Nanobody variants against a DNA ligase D 3'-phosphoesterase domain-containing protein

The target was a protein containing a DNA ligase D 3'-phosphoesterase domain, a fold associated with the processing of broken DNA ends.

Target sequence: MPIFVIQEHHARSNHWDFRLEKNKKLKSWAITKTPPKSKNVKRLAIQTPDHPYSYRNFEGEIKEGYGKGIVKIWDKGKYELDSWKKDKIVFHLNGNKLKGKYVLLKTNYGKAKNGWLFFKIK

Starting nanobody sequence: EVQLLESGGGEVQPGGSLRLSCAASGFTLTGLSSSWYRQAPGKQREWVSTIFIGDVTAYAESVKGRFTISRDNAKNTLYLQMSSLRAEDTAVYYCATWGFGGGGGLGGFKSYWGQGTLVTVKP

Predicted complex (target, then binder):
């Protein structure tokens, strides 16, 4: 089964990088608020460039510059794909923090380019 | 006054080598992901290589084993070492930096681009 990982970046502004293994790469989204643990929470997720699979375990300190701070794994596990369409991805997460059925839905909300909504549906 | 300035382009024979430089001013590369892109005449811009936060690197299949991306933090400069150059490597090469600044005062995805440096591999 493919993996997912969420890496938390404690920097000037905190964010969480959500990554799904697909075709030997990590499809990636940045989320500026705590990833959704419950069904009443929807998060804006900005799609970022794909990362190599080897990045899945990265933790460390960035000692200077714009991204100065700490990167830690916030959650990880396996996921089961339900469907992967151009603008909608439905999947089941089996992580330590995130469990259940989730959706990534491409949107123009907030006029963000490459913007998606990330939320739990059950 | 953020700038990325590429240099090191020029003419080279097939099989030759060049090192491209991308000097950053007005910000520090060490906390950002940085990439090289290229655009051949009449073609779309294509991704070449990225060095990610944490110094993990990735390469387009067409350049794997021939190109090496690196960064010198002391000089605030990104490099692309190119070897075994071929005619199809002829292009304007651009460096770019990118990162997600989060929801704080900076918000959103940020990217900065240089103006490019021309690499010509003679037929």
């Amino acid at each position: 089964m493919p993996i997912f990982v969420i890496q938390e970046h404690h920097a000037r502004s905190n964010h969480w990088d959500f990554r799904l293994e697909k075709n030997k790469k990590l499809k990636s989204w940045a989320i500026t608020k705590t990833p959704p643990k419950s069904k009443n929470v929807k998060r804006l997720a900005i799609q970022t460039p794909d990362h190599p699979y080897s990045y899945r375990n990265f933790e460390g300190e960035i000692k200077e510059g714009y991204g100065k701070g700490i990167v830690k794994i916030w959650d990880k596990g396996k996921y089961e794909l339900d469907s992967w369409k151009k603008d909608k991805i439905v999947f089941h997460l089996n992580g330590n923090k995130l469990k259940g059925k989730y959706v990534l839905l491409k949107t123009n909300y907030g006029k963000a380019k490459n913007g998606w909504l990330f939320f739990k549906i059950k | 006054e953020v700038q990325l300035l590429e240099s090191g382009g020029g003419e080279v024979q097939p099989g030759g080598s060049l090192r491209l430089s991308c000097a950053a001013s007005g910000f520090t590369l060490t906390g950002l992901s940085s990439s090289w892109y290229r655009q051949a005449p009449g073609k779309q811009r294509e991704w070449v290589s990225t060095i990610f936060i944490g110094d993990v690197t990735a390469y387009a299949e067409s350049v794997k084993g021939r190109f090496t991306i690196s960064r010198d933090n002391a000089k605030n400069t990104l490099y692309l070492q190119m070897s075994s150059l071929r005619a199809e490597d002829t292009a304007v090469y651009y460096c770019a930096t990118w990162g997600f600044g989060g929801g704080g005062g900076l918000g959103g995805f940020k990217s900065y681009w240089g103006q490019g440096t021309l690499v010509t591999v003679k037929p």

The site on the target combined strand residues (including His15, Lys25, Ala30, Ile46 and Ile62), the helical Tyr55, and loops bearing Ser13, Thr32, Thr48 to Pro52 and Glu64 to Gly67. Numbering is sequential along each chain and follows no antibody scheme. All structures and binding changes described here were computed predictions, not experimental observations. In each round, a script edited the template, meaning the best design so far, and the variant was compared with it.

1. F100G removed the CDR3 phenyl ring that lay against target His15, Ala30, Thr32 and Ile46. The edit likely disfavored complex formation by a large margin, and the starting design remained the template. The variant could not be placed reliably on the target, so its contacts were unknown. The ring presumably served as an anchor, covering a partly nonpolar surface that glycine would leave exposed.

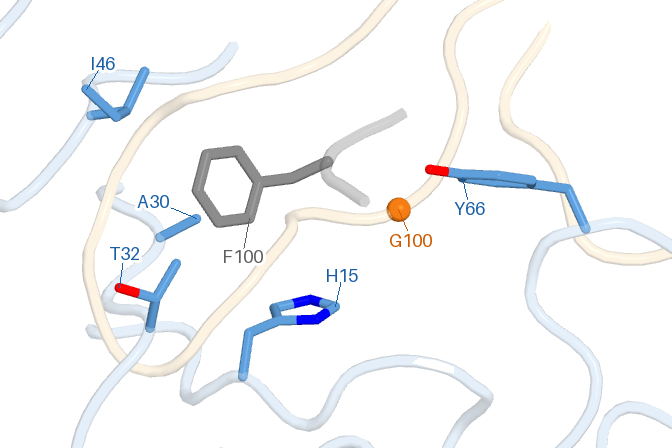
F100G overlaid on the template's pose near target His15, Ala30, Thr32 and Ile46, with the old side chain in gray, the new in orange and target residues in blue. Here and below, any dashes link polar atoms that lie close in one sampled model; the discussion ignores those that don't recur across predictions.

2. V56Y replaced a CDR2 valine that touched target Tyr55 with an aromatic residue. The model indicated essentially unaltered binding, and the edit was not kept. Tyr56 reached target Ser54 and Phe58 as well as Tyr55, which suggested that covering more surface here added little.

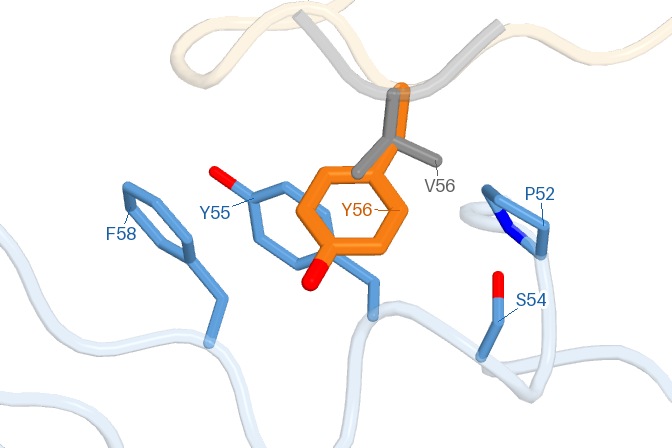
V56Y with target Pro52, Ser54, Tyr55 and Phe58.

3. A58D placed a carboxylate in CDR2, where alanine had made no consistent contact with the target. The predicted effect on affinity was beneficial, and the variant became the template. Asp58 formed a salt bridge with target Lys25 and rested against Pro52, while binder Thr28 lost its contact with target Gly65. Pairing with the positively charged lysine was the probable source of the gain.

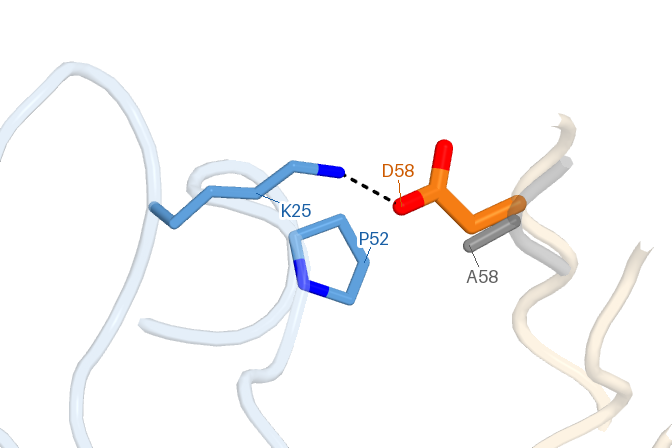
A58D with target Lys25 and Pro52.

4. D58S exchanged that aspartate, the partner of target Lys25 and Pro52, for a small neutral residue. This likely disfavored complex formation, so Asp58 stayed. Ser58 still touched target Pro52 but could not form the salt bridge. With both alanine and serine ranked below aspartate, the charge appeared to matter more than the proline contact.

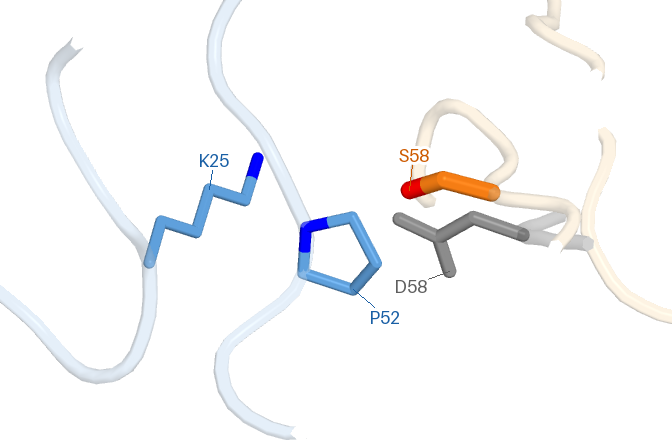
D58S with target Lys25 and Pro52.

5. G107F added a phenyl ring at a CDR3 glycine that had no persistent target contact. Modelled binding was about the same, and the template was retained. Phe107 found no lasting partner either, and a hydrogen bond from the binder's Gly101 backbone to target Tyr66 was lost. A hydrophobic group helps mainly when it is buried, which this one apparently was not.

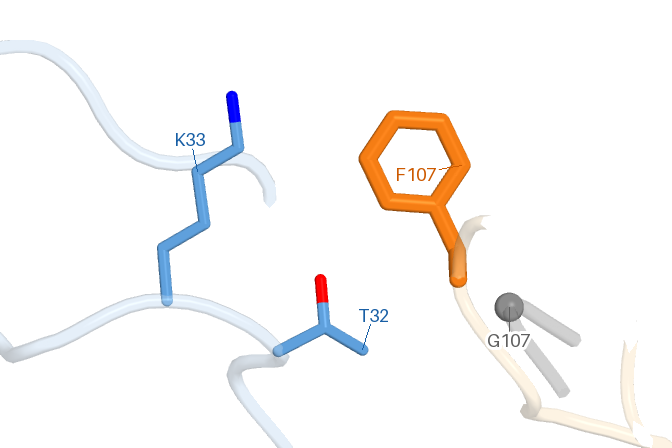
G107F with target Thr32 and Lys33.

6. V56L lengthened the aliphatic CDR2 side chain next to target Tyr55. No appreciable effect on affinity was predicted, and valine was kept. Leu56 touched target Pro52 and Ser54 in addition to Tyr55. Valine, tyrosine and leucine thus fared alike, consistent with a tolerant position where the smallest of the three already sufficed.

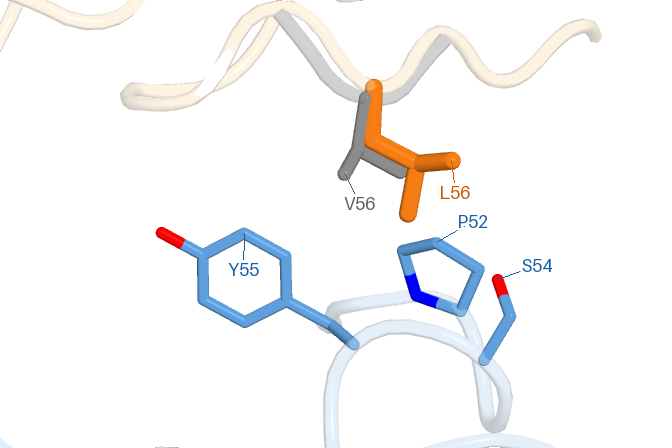
V56L with target Pro52, Ser54 and Tyr55.

7. F109W enlarged the CDR3 aromatic ring that sat against target Ile46 and Thr48. The edit likely left complex formation unaffected and was not carried forward. Trp109 kept both partners, while binder Thr30 lost contact with target Gly65 and binder Gly101 lost its backbone hydrogen bond to target Tyr66. The indole seemed to do the same job as the phenyl ring, with no net advantage.

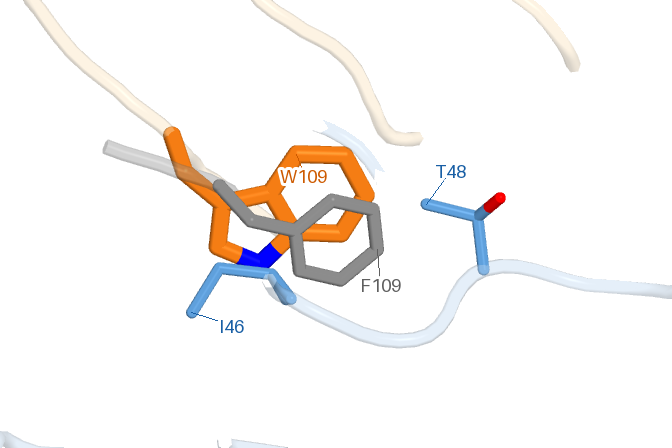
F109W with target Ile46 and Thr48, the earlier binder overlaid on the variant's pose.

8. F109I substituted a branched aliphatic side chain for the same ring beside target Ile46 and Thr48. The model indicated severely impaired binding, and Phe109 stayed. No dependable bound arrangement emerged for this variant. Because tryptophan had been tolerated, the position probably required the reach or flat face of an aromatic ring, beyond hydrophobicity alone.

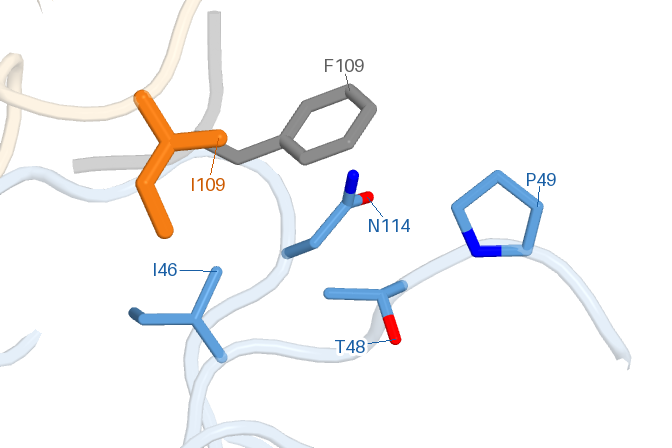
F109I overlaid on the template's pose, with target Ile46, Thr48, Pro49 and Asn114.

9. T30L replaced a polar CDR1 residue that contacted target Glu64 and Gly65 with a nonpolar one. The expected effect on affinity was negligible, and the template stood. Leu30 touched only Glu64, and binder Thr28 took up the contact with target Gly65. This exchange may have left the target loop about as well covered as before.

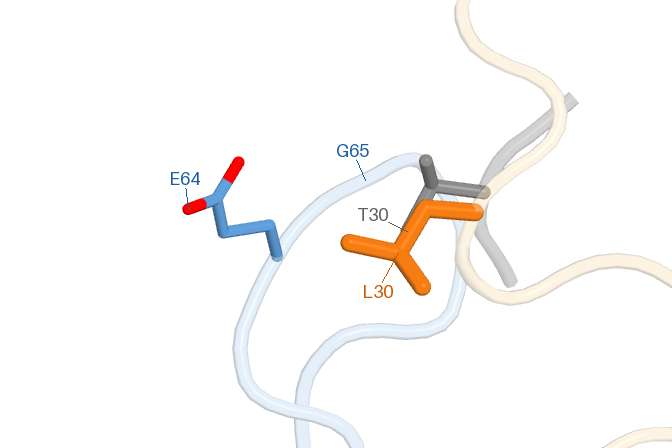
T30L with target Glu64 and Gly65.

10. F52S put a small hydroxyl side chain in place of the CDR2 ring that rested on target His51 and Pro52. The edit likely disfavored complex formation and was dropped. Ser52 touched target Tyr55 instead, and binder Ile53 lost its backbone hydrogen bond to that tyrosine. Other contacts shifted too, with binder Trp47 meeting target Lys25, but these did not compensate. The ring probably both covered the histidine and proline and held the neighboring backbone in position.

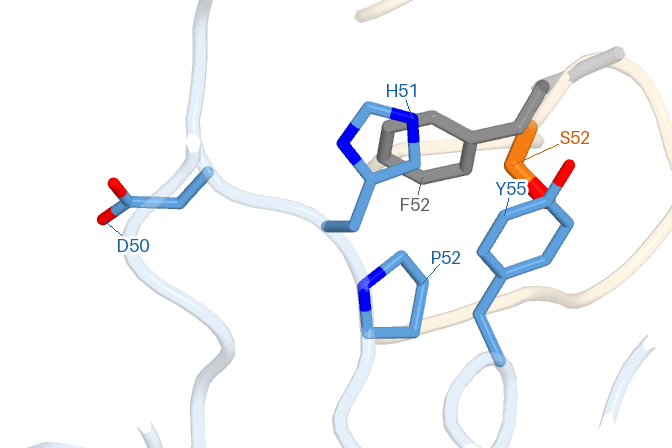
F52S with target Asp50, His51, Pro52 and Tyr55.

11. I53L moved the branch point of a CDR2 residue that touched target Ile62 and hydrogen-bonded through its backbone to Tyr55. Modelled binding improved, and the variant, which also carried Asp58, became the template. Leu53 kept the same partners, so its own contacts did not explain the gain. Elsewhere, binder Gly31 formed a main-chain hydrogen bond with the backbone of target Gly67, and binder Gly108 and Lys110 engaged target Tyr66. Binder Thr30, Gly101 and Phe109 lost contacts with target Gly65, Tyr66 and Thr48, respectively. Leucine may have let the nanobody settle differently against the Tyr66 loop.

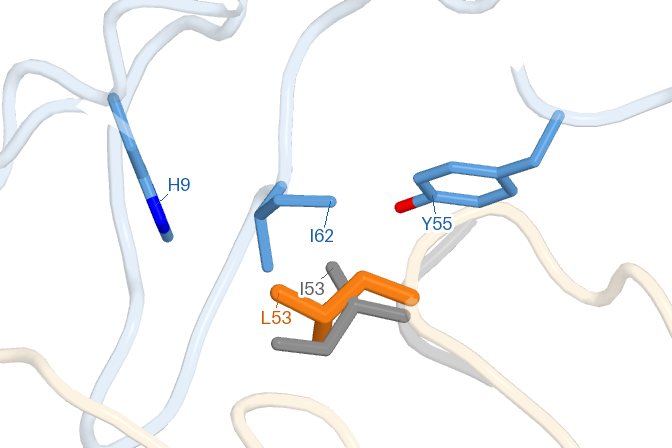
I53L with target His9, Tyr55 and Ile62.

12. G101W introduced an indole at a CDR3 glycine whose main chain was hydrogen-bonded to that of target Ser13. The computed effect on affinity was beneficial, and Trp101 joined Leu53 and Asp58 in the template. The tryptophan gave up that bond and only grazed target Tyr66. Binder Phe27, Phe100 and Leu106 gained contacts with target Tyr66, Ser13 and Thr32, respectively, while binder Leu53, Phe100 and Gly102 lost theirs with target Ile62, Ile46 and Tyr66. The benefit was therefore probably indirect, perhaps arising from a reshaped or less flexible glycine-rich loop.

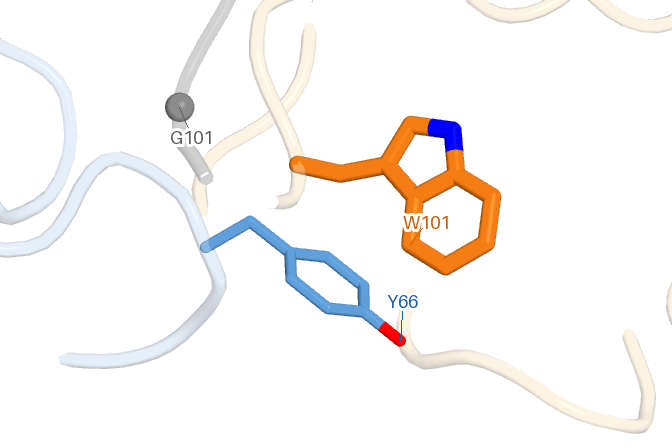
G101W with target Tyr66, the earlier binder overlaid on the variant's pose.

13. G31P placed proline at the CDR1 glycine that shared a backbone hydrogen bond with target Gly67. The edit likely disfavored complex formation strongly and was not adopted. Pro31 made no stable target contact. Binder Phe27 and Leu32 parted from target Tyr66, and binder Thr30 from target Glu64, although binder Leu53 regained target Ile62. Proline restricts the backbone and lacks an amide hydrogen, and either property could have disturbed the fit of CDR1.

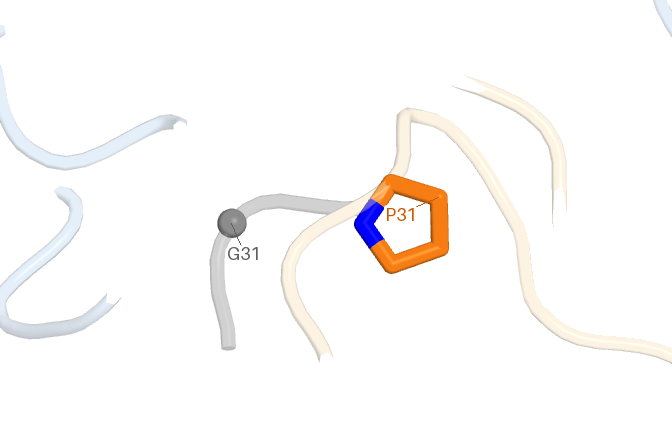
G31P, with the earlier binder overlaid on the variant's pose and no target residue near enough to draw.

14. G26T added a small branched side chain at a CDR1 glycine that only brushed target Tyr66. The model returned essentially unaltered binding, and the template was unchanged. Thr26 had no regular partner on the target, suggesting that this position lay at the margin of the interface.

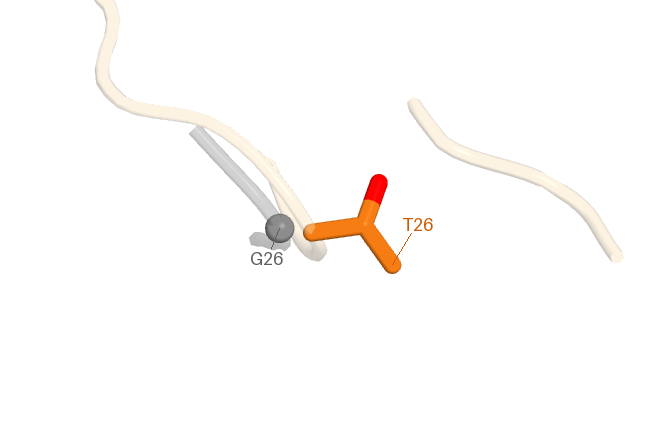
G26T, with no target residue near enough to draw.

15. G31V put an aliphatic side chain on the CDR1 glycine paired with the backbone of target Gly67. The predicted effect on affinity was highly detrimental, and Gly31 was retained. Val31 touched Gly67 but lacked the hydrogen bond. Binder Phe27 and Leu32 again lost target Tyr66, and binder Leu106 lost target Ala45. New contacts from binder Thr28 and Trp98 to target Gly65 and His51 did not offset this. Since valine has an amide hydrogen, the problem it shared with proline was more likely bulk, or difficulty adopting a backbone shape open to glycine.

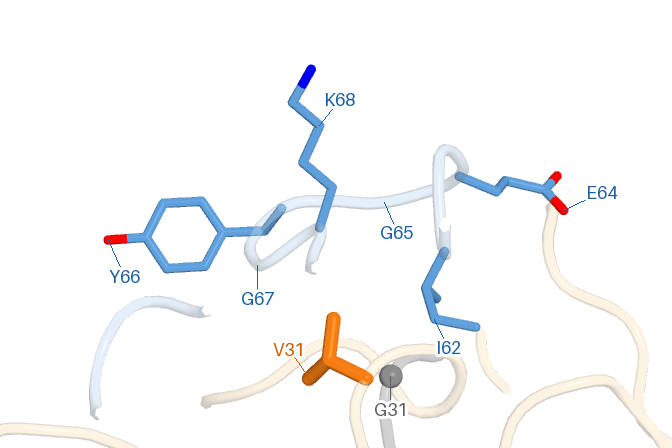
G31V with target Ile62 and Glu64 to Lys68.

The best design overall came from round 12 and combined I53L, A58D and G101W. Its predicted binding was far better than that of the starting nanobody, and its interface was modelled with moderate confidence.

Final nanobody sequence: EVQLLESGGGEVQPGGSLRLSCAASGFTLTGLSSSWYRQAPGKQREWVSTIFLGDVTDYAESVKGRFTISRDNAKNTLYLQMSSLRAEDTAVYYCATWGFWGGGGLGGFKSYWGQGTLVTVKP

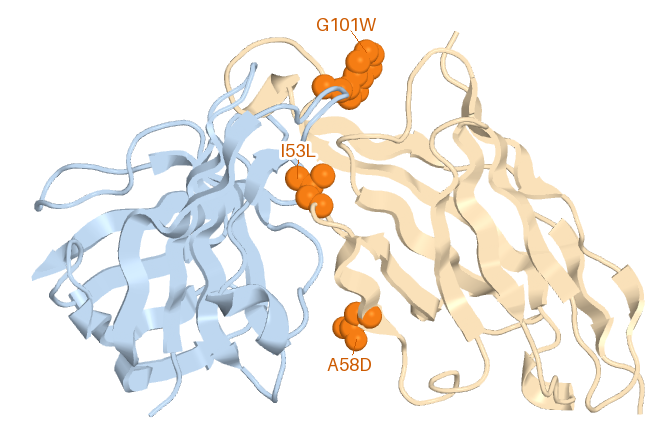
The final complex, with the target in pale blue, the binder in pale orange and the side chains that differ from the start as orange spheres.

Taken together, the predictions favored aromatic residues at three binder positions: Phe100 against target His15, Ala30 and Thr32, phenylalanine or tryptophan at 109 against target Ile46 and Thr48, and Phe52 against target His51 and Pro52. They also favored a negative charge at binder position 58, opposite target Lys25, and glycine at 31, where the backbone met target Gly67. In the binder, leucine was preferred to isoleucine at 53 and tryptophan to glycine at 101, apparently through effects on the surrounding loops. Larger side chains at binder positions 26, 30, 56 and 107 were tolerated without predicted benefit. The changes to avoid, according to the model, were small residues in place of Phe52 or Phe100, isoleucine at 109, loss of the charge at 58, and proline or valine in place of Gly31.